# Changing a nanobody against an SCP2 domain-containing protein

The target is an SCP2 domain-containing protein from Deferribacterales: MENILNEAIQNYKGMSEKTTIYFIVDESIKKTVVADLDKLEVHDGKTVDNADCVCKISSNLFKKIWYENYKPGMKEIFSGELKTNNPEILQNFLKACGK

The starting design is a 121-residue nanobody: ELQLVESGGGLVQAGGSLTVSCAASGSLLSDYQVGWSRQAPGKERELVAEILPWGGTRYADTVKGRFTISRDNAKNTLYLQMNSLKPEDTAMYYCAAVFVKNVEEPQKGYWGQGTQVTVSG

A model of the two together, with the target as the first chain:
């Protein structure tokens, strides 16, 4: 998990507006990502009240998306292995990180 | 609450084409992850086509290149165009939807009653 976020900081190319993403990984690891126009900040826990995107995901699925170019679908959403209130923001963040 | 009604099934000769439809009511289908599944007699239910949350489509290998999923948001309707049909495609076809936007509640799946597609060869 930490390796993915370190790679994200290194590879981040920016987004058109400041965006916050709250990640809950394996229902226990909580990170707040602040995607500014040209830099990425990663904070432990929930550091904003209303993130633009909330993403609950398993670490195994996150690794498949990040390293294997896997695209989640109905199987992962139906099972609850991926839950997000804004899949468009999540996709744009991944693209901004080269994924 | 979302309700799904499939239609358009029937008997078709092998090599033929058929379009099945899924009319949604009670909610906007665009708020859901959607797809088509099928179940042949004595077999497990199989997801054959889906529209991905990020855009784009994905198909089971058994139907890839022959089936096309599409959605008409103005009509709140999901479609499956099936070409080059084989007897192995004979199944009850189900529209499926899963709610995407609410991370705080259990995921909730929706299914219609199905429409029968029979391919004679």
């Amino acid at each position: 998990m930490e390796n993915i976020l370190n790679e994200a900081i290194q590879n981040y190319k920016g987004m058109s507006e400041k965006t916050t993403i709250y990640f809950i990984v394996d229902e226990s690891i909580k990170k707040t990502v602040v995607a500014d126009l040209d830099k990425l900040e990663v904070h432990d826990g929930k550091t904003v009240d209303n993130a633009d995107c909330v993403c609950k995901i398993s670490s195994n699925l996150f690794k498949k998306i990040w390293y294997e170019n896997y695209k989640p679908g109905m199987k992962e959403i139906f099972s609850g292995e991926l839950k997000t209130n804004n899949p468009e923001i999540l996709q744009n963040f991944l693209k901004a990180c080269g994924k | 609450e979302l309700q799904l009604v499939e239609s358009g099934g029937g008997l078709v000769q092998a090599g033929g084409s058929l379009t099945v439809s899924c009319a949604a009511s009670g909610s906007l289908l665009s708020d859901y992850q959607v797809g088509w599944s099928r179940q042949a007699p004595g077999k497990e239910r199989e997801l054959v086509a889906e529209i991905l949350p990020w855009g784009g489509t994905r198909y089971a290998d058994t139907v890839k290149g022959r089936f096309t999923i599409s959605r008409d948001n103005a009509k709140n309707t999901l479609y499956l165009q099936m070409n080059s049909l084989k007897p192995e495609d004979t199944a009850m076809y189900y529209c499926a939807a899963v709610f995407v936007k609410n991370v705080e509640e259990p995921q909730k799946g929706y299914w219609g009653q199905g429409t029968q597609v029979t391919v004679s060869g």

Residues are numbered sequentially along each chain, not by an antibody scheme. All structures and binding effects here are computed, and none is measured.

The binder's Gln33 (CDR1), Val98 (CDR3) and framework residues Leu47 and Trp111 together cover a helical patch made of target Met74, Ile77 and Phe78. In CDR2, Pro53 meets target Ile77 and Pro87, while Trp54 lies among target Pro72, Leu82, Pro87, Leu90 and Gln91. CDR3 also runs along target Lys83, Thr84 and Asn85. Each mutant is made from, and compared with, the template: the best design so far.

1. Carrying G35E + K101V, the binder is predicted to bind far worse than the template. Beforehand, binder Gly35 only grazes target Met74, and binder Lys101 grazes target Thr84 and Asn85. The mutant cannot be placed reliably, so its contacts are unknown. A charged glutamate may fit poorly beside the methionine, but this pair does not separate the two changes. Both are dropped.

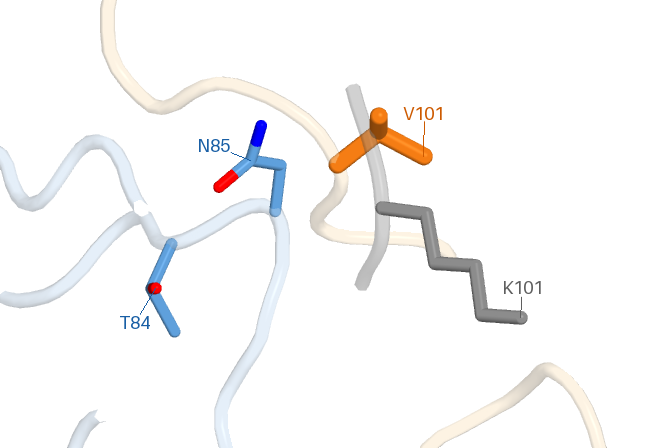
K101V, laid onto the template's pose, with the old side chain gray, the new one orange, and target Thr84 and Asn85 blue. Each close-up shows one of several predicted models, with close polar atoms joined by dashes; only those that persist from model to model count as bonds in the text.

2. Modeling suggests that, with G35Q, the binder loses much of its affinity. Again the mutant's position on the target is uncertain. Glutamine is neutral, so the likely problem is bulk: glycine has no side chain, and there may be little room for one beside target Met74. Gly35 stays.

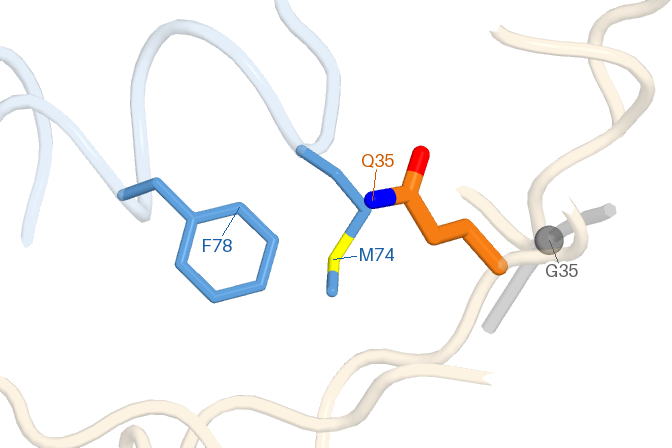
G35Q with target Met74 and Phe78.

3. After P53N, the binder is expected to hold the target far more tightly than the template does. Pro53 rests against target Ile77 and Pro87, whereas Asn53 merely brushes target Pro87 and Gln91. The gains lie elsewhere: binder Arg58, Lys101 and Val103 reach target Tyr70, Pro87 and Lys56 respectively, though Val103 leaves target Lys83. Removing proline's backbone constraint may let the binder settle better. This mutant becomes the template.

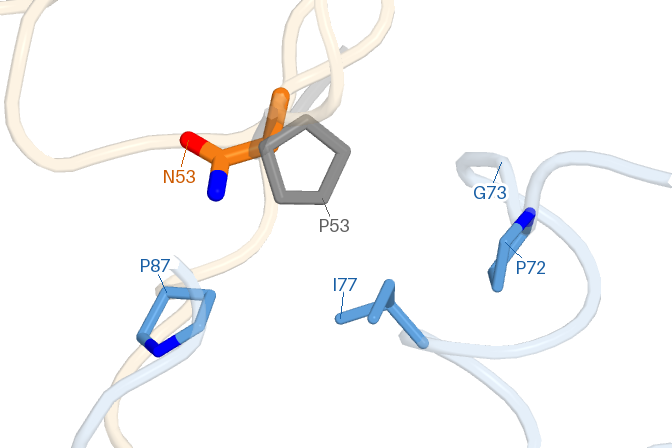
P53N with target Pro72, Gly73, Ile77 and Pro87.

4. A97S + F99W yields a binder predicted to grip the target less firmly than the template. Before and after, binder position 97 hardly reaches target Met74, and position 99 hardly reaches target Ile77. The contacts do not explain the loss, and neither change is kept.

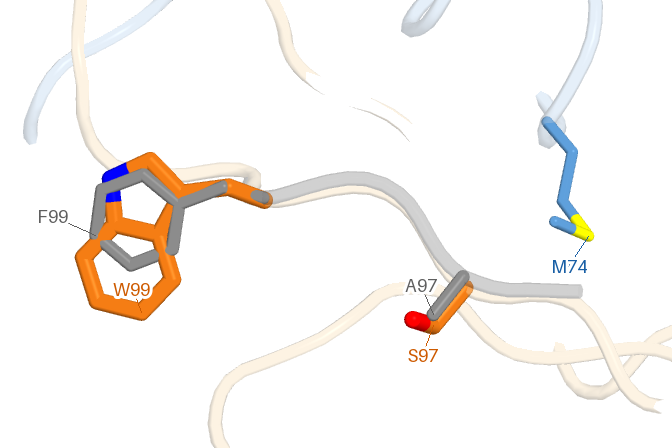
A97S + F99W with target Met74.

5. Carrying N53L + E105G, the binder is computed to bind better than the template. Where Asn53 makes little contact, Leu53 nestles against target Pro72 and Pro87 and forms a backbone-to-backbone hydrogen bond with Pro72. Gly105 keeps the bond to target Lys83, which uses the binder's backbone. Binder Trp54 gains a hydrogen bond to the backbone of target Pro87, and binder Val100 also meets that proline, while binder Glu50 loses its packing against target Met74. Leucine plausibly suits the nonpolar proline rings, but neither change is tested alone. Both enter the template.

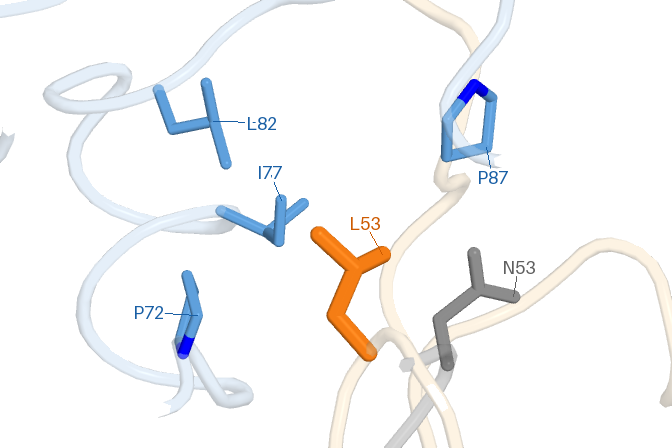
N53L with target Pro72, Ile77, Leu82 and Pro87.

6. Modeling suggests that, with K108R, the binder retains about the same affinity. Both side chains are positively charged and only skim target Phe78, so the interface is little altered. The template keeps Lys108.

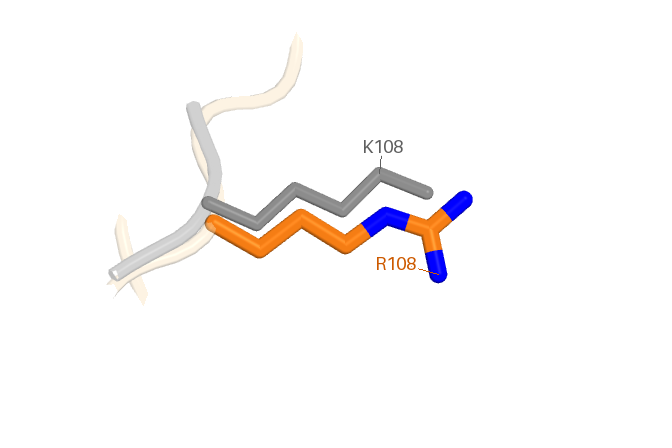
K108R, with no target residue close enough to be drawn.

7. After Q33V, the binder is predicted to hold on more tightly than the template does. Both residues contact target Met74 and Ile77, so the gain probably comes from chemistry: valine offers these greasy side chains a compact hydrocarbon surface, with no polar amide to pull away from water. Val33 joins the template.

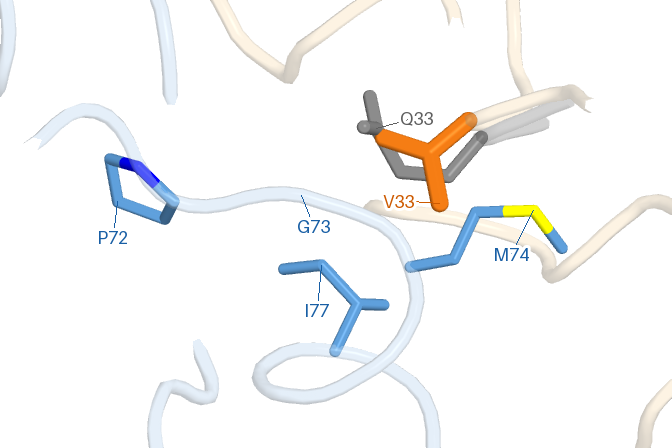
Q33V with target Pro72, Gly73, Met74 and Ile77.

8. W54F yields a binder expected to grip about as firmly as the template. Like tryptophan, Phe54 lies against target Pro72, Leu90, Gln91 and Leu94. It loses the hydrogen bond to the backbone of target Pro87, but leans on that residue and bonds to target Gln91 through its own backbone. Either aromatic ring seems to cover this surface adequately. Trp54 stays.

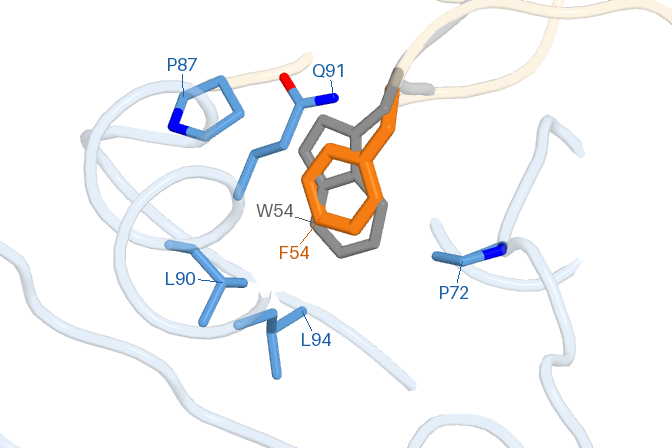
W54F with target Pro72, Pro87, Leu90, Gln91 and Leu94.

9. Carrying V33P + Q107G, the binder is predicted to bind far worse than the template. Pro33 keeps target Met74 but loses Ile77. Gly107 still bonds to the backbone of target Ile77 but lacks glutamine's contact with target Phe78. Other contacts shift too: binder Leu53 leaves target Ile77 and binder Gly105 loses its bond to target Lys83, while binder Val98 and Val100 pick up target Met74 and Ile77 respectively. Poorer coverage of the helix or altered loop shapes could be responsible, and neither change can be singled out. Both are dropped.

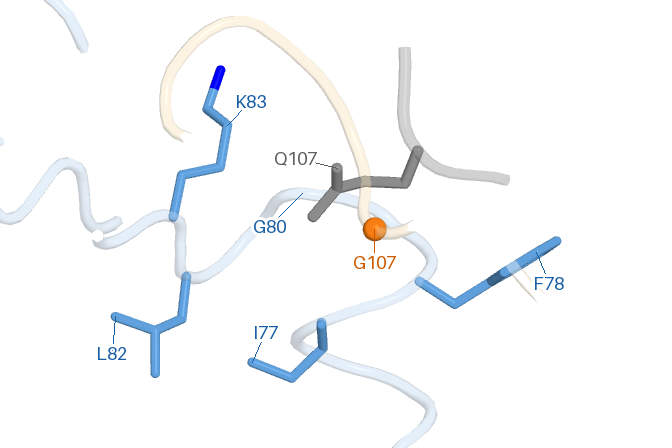
Q107G with target Ile77, Phe78, Gly80, Leu82 and Lys83.

10. Modeling suggests that, with K101D, the binder loses affinity. Lys101 lies along target Asn85 and Pro87, but Asp101 reaches only Asn85. Lysine's long hydrocarbon stem may suit the proline better than a short acid does. Farther away, binder Val33 trades target Ile77 for Gly73, and binder Val103 gains target Val54. Lys101 stays.

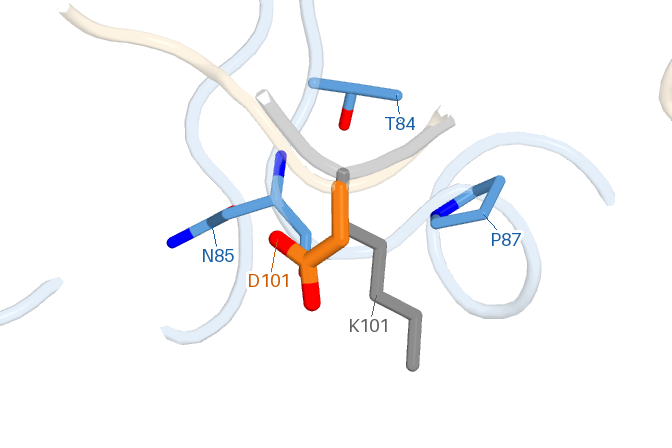
K101D with target Thr84, Asn85 and Pro87.

11. After W54N, the binder is expected to hold on far more loosely than the template does. Asn54 contacts only target Lys71, giving up target Pro72, Leu90, Gln91 and Leu94 and the bond to Pro87. Binder Leu52 and Leu53 also lose target Lys71 and Ile77 respectively. A small polar side chain apparently cannot cover this largely nonpolar surface. The template is unchanged.

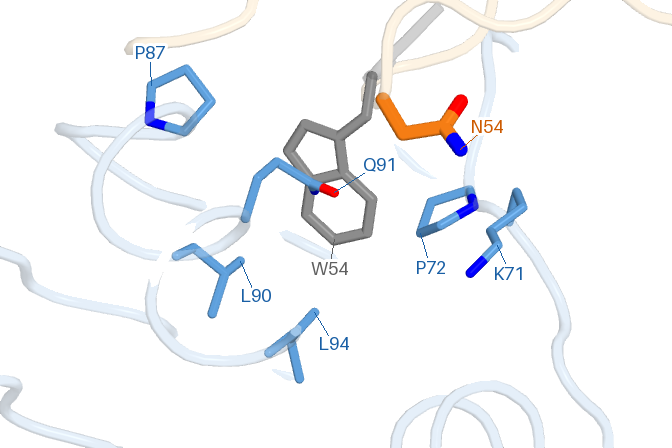
W54N with target Lys71, Pro72, Pro87, Leu90, Gln91 and Leu94.

12. V98I yields a binder computed to grip about as firmly as the template. Ile98 keeps valine's contacts with target Ile77 and Phe78 and also reaches target Met74. The extra carbon brings no clear benefit, suggesting that valine already covers enough. Val98 stays.

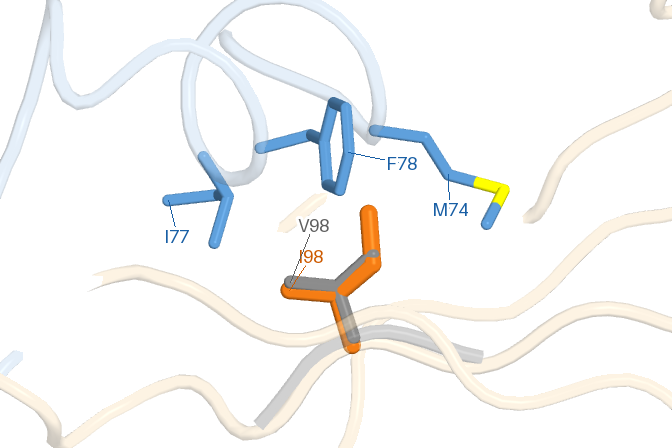
V98I with target Met74, Ile77 and Phe78.

13. Carrying L53I, the binder is predicted to bind much like the template. Ile53 preserves the backbone bond to target Pro72 and the contacts with Pro72 and Pro87. It loses target Ile77, perhaps offset by binder Leu52 meeting target Pro72 and binder Trp54 meeting target Lys71. Leu53 stays.

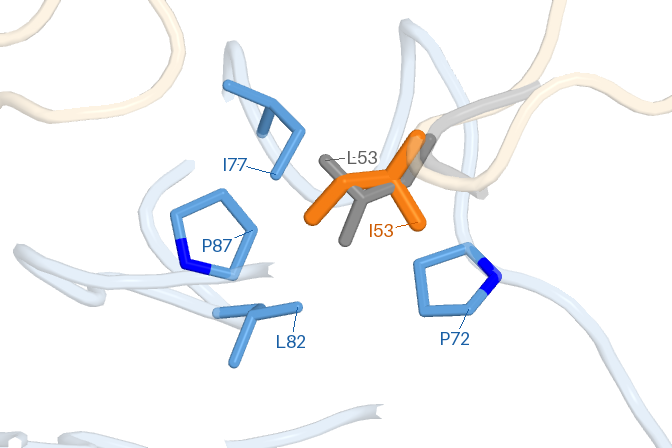
L53I with target Pro72, Ile77, Leu82 and Pro87.

14. Modeling suggests that, with W54E, the binder loses affinity. Glu54 touches target Lys71 and Gln91 but abandons Pro72, Leu90, Leu94 and the bond to Pro87. Binder Arg58 also loses its hydrogen bond to target Tyr70. As with asparagine, lost nonpolar contact is the likely cause, though keeping target Gln91 may soften the cost. The change is dropped.

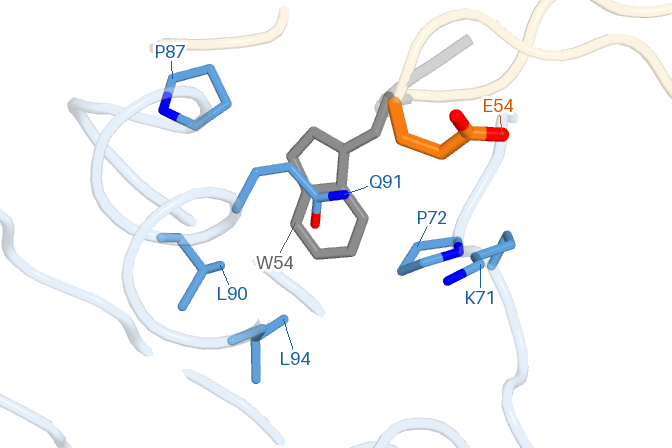
W54E with target Lys71, Pro72, Pro87, Leu90, Gln91 and Leu94.

15. After E104D, the binder is predicted to hold on about as tightly as the template does. The shorter acid preserves the salt bridge to target Lys56. Binder Gly105 loses its backbone bond to target Lys83 at no evident cost. Glu104 stays.

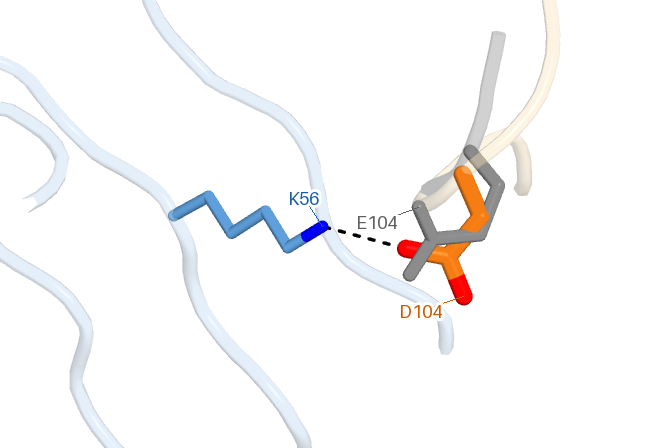
E104D with target Lys56.

16. W54N + F99M yields a binder expected to grip far less firmly than the template. Asn54 again exchanges tryptophan's broad contacts for target Lys71 alone, while Met99, like phenylalanine, only grazes target Ile77. Since W54N causes a large predicted loss by itself, it probably accounts for this one. Neither change is kept.

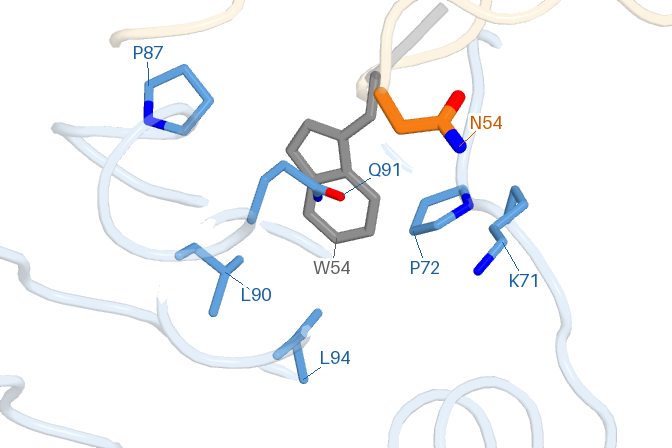
W54N with target Lys71, Pro72, Pro87, Leu90, Gln91 and Leu94.

The best design is mutant 7, which differs from the start by Q33V + P53L + E105G. Its interface is modeled with confidence, and it is predicted to bind far better than the starting design.

Its sequence is: ELQLVESGGGLVQAGGSLTVSCAASGSLLSDYVVGWSRQAPGKERELVAEILLWGGTRYADTVKGRFTISRDNAKNTLYLQMNSLKPEDTAMYYCAAVFVKNVEGPQKGYWGQGTQVTVSG

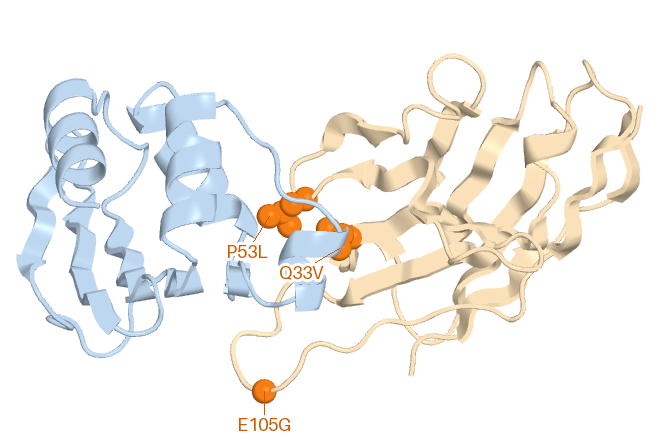
The final complex, with the target pale blue, the binder pale orange, and the side chains that differ from the start as orange spheres.

Against this target, the predictions favor nonpolar coverage of two neighboring surfaces. The first, around target Pro72, Pro87, Leu90 and Leu94, wants an aromatic residue at binder position 54, either tryptophan or phenylalanine, beside leucine or isoleucine at 53. The second, formed by target Met74, Ile77 and Phe78, suits valine at binder position 33 and valine or isoleucine at 98, with glycine at 35.

Around these surfaces, the favored designs keep binder Lys101 along target Pro87, an acid at binder position 104 facing target Lys56, and binder Gln107 against target Phe78. In the best design, binder Arg58 also bonds to target Tyr70 and Lys71 and forms a salt bridge with Glu76, though no mutant changes it. The predictions argue against asparagine or glutamate at binder position 54, proline at 53, a long side chain at 35 and aspartate at 101, and against the pairs V33P + Q107G and A97S + F99W.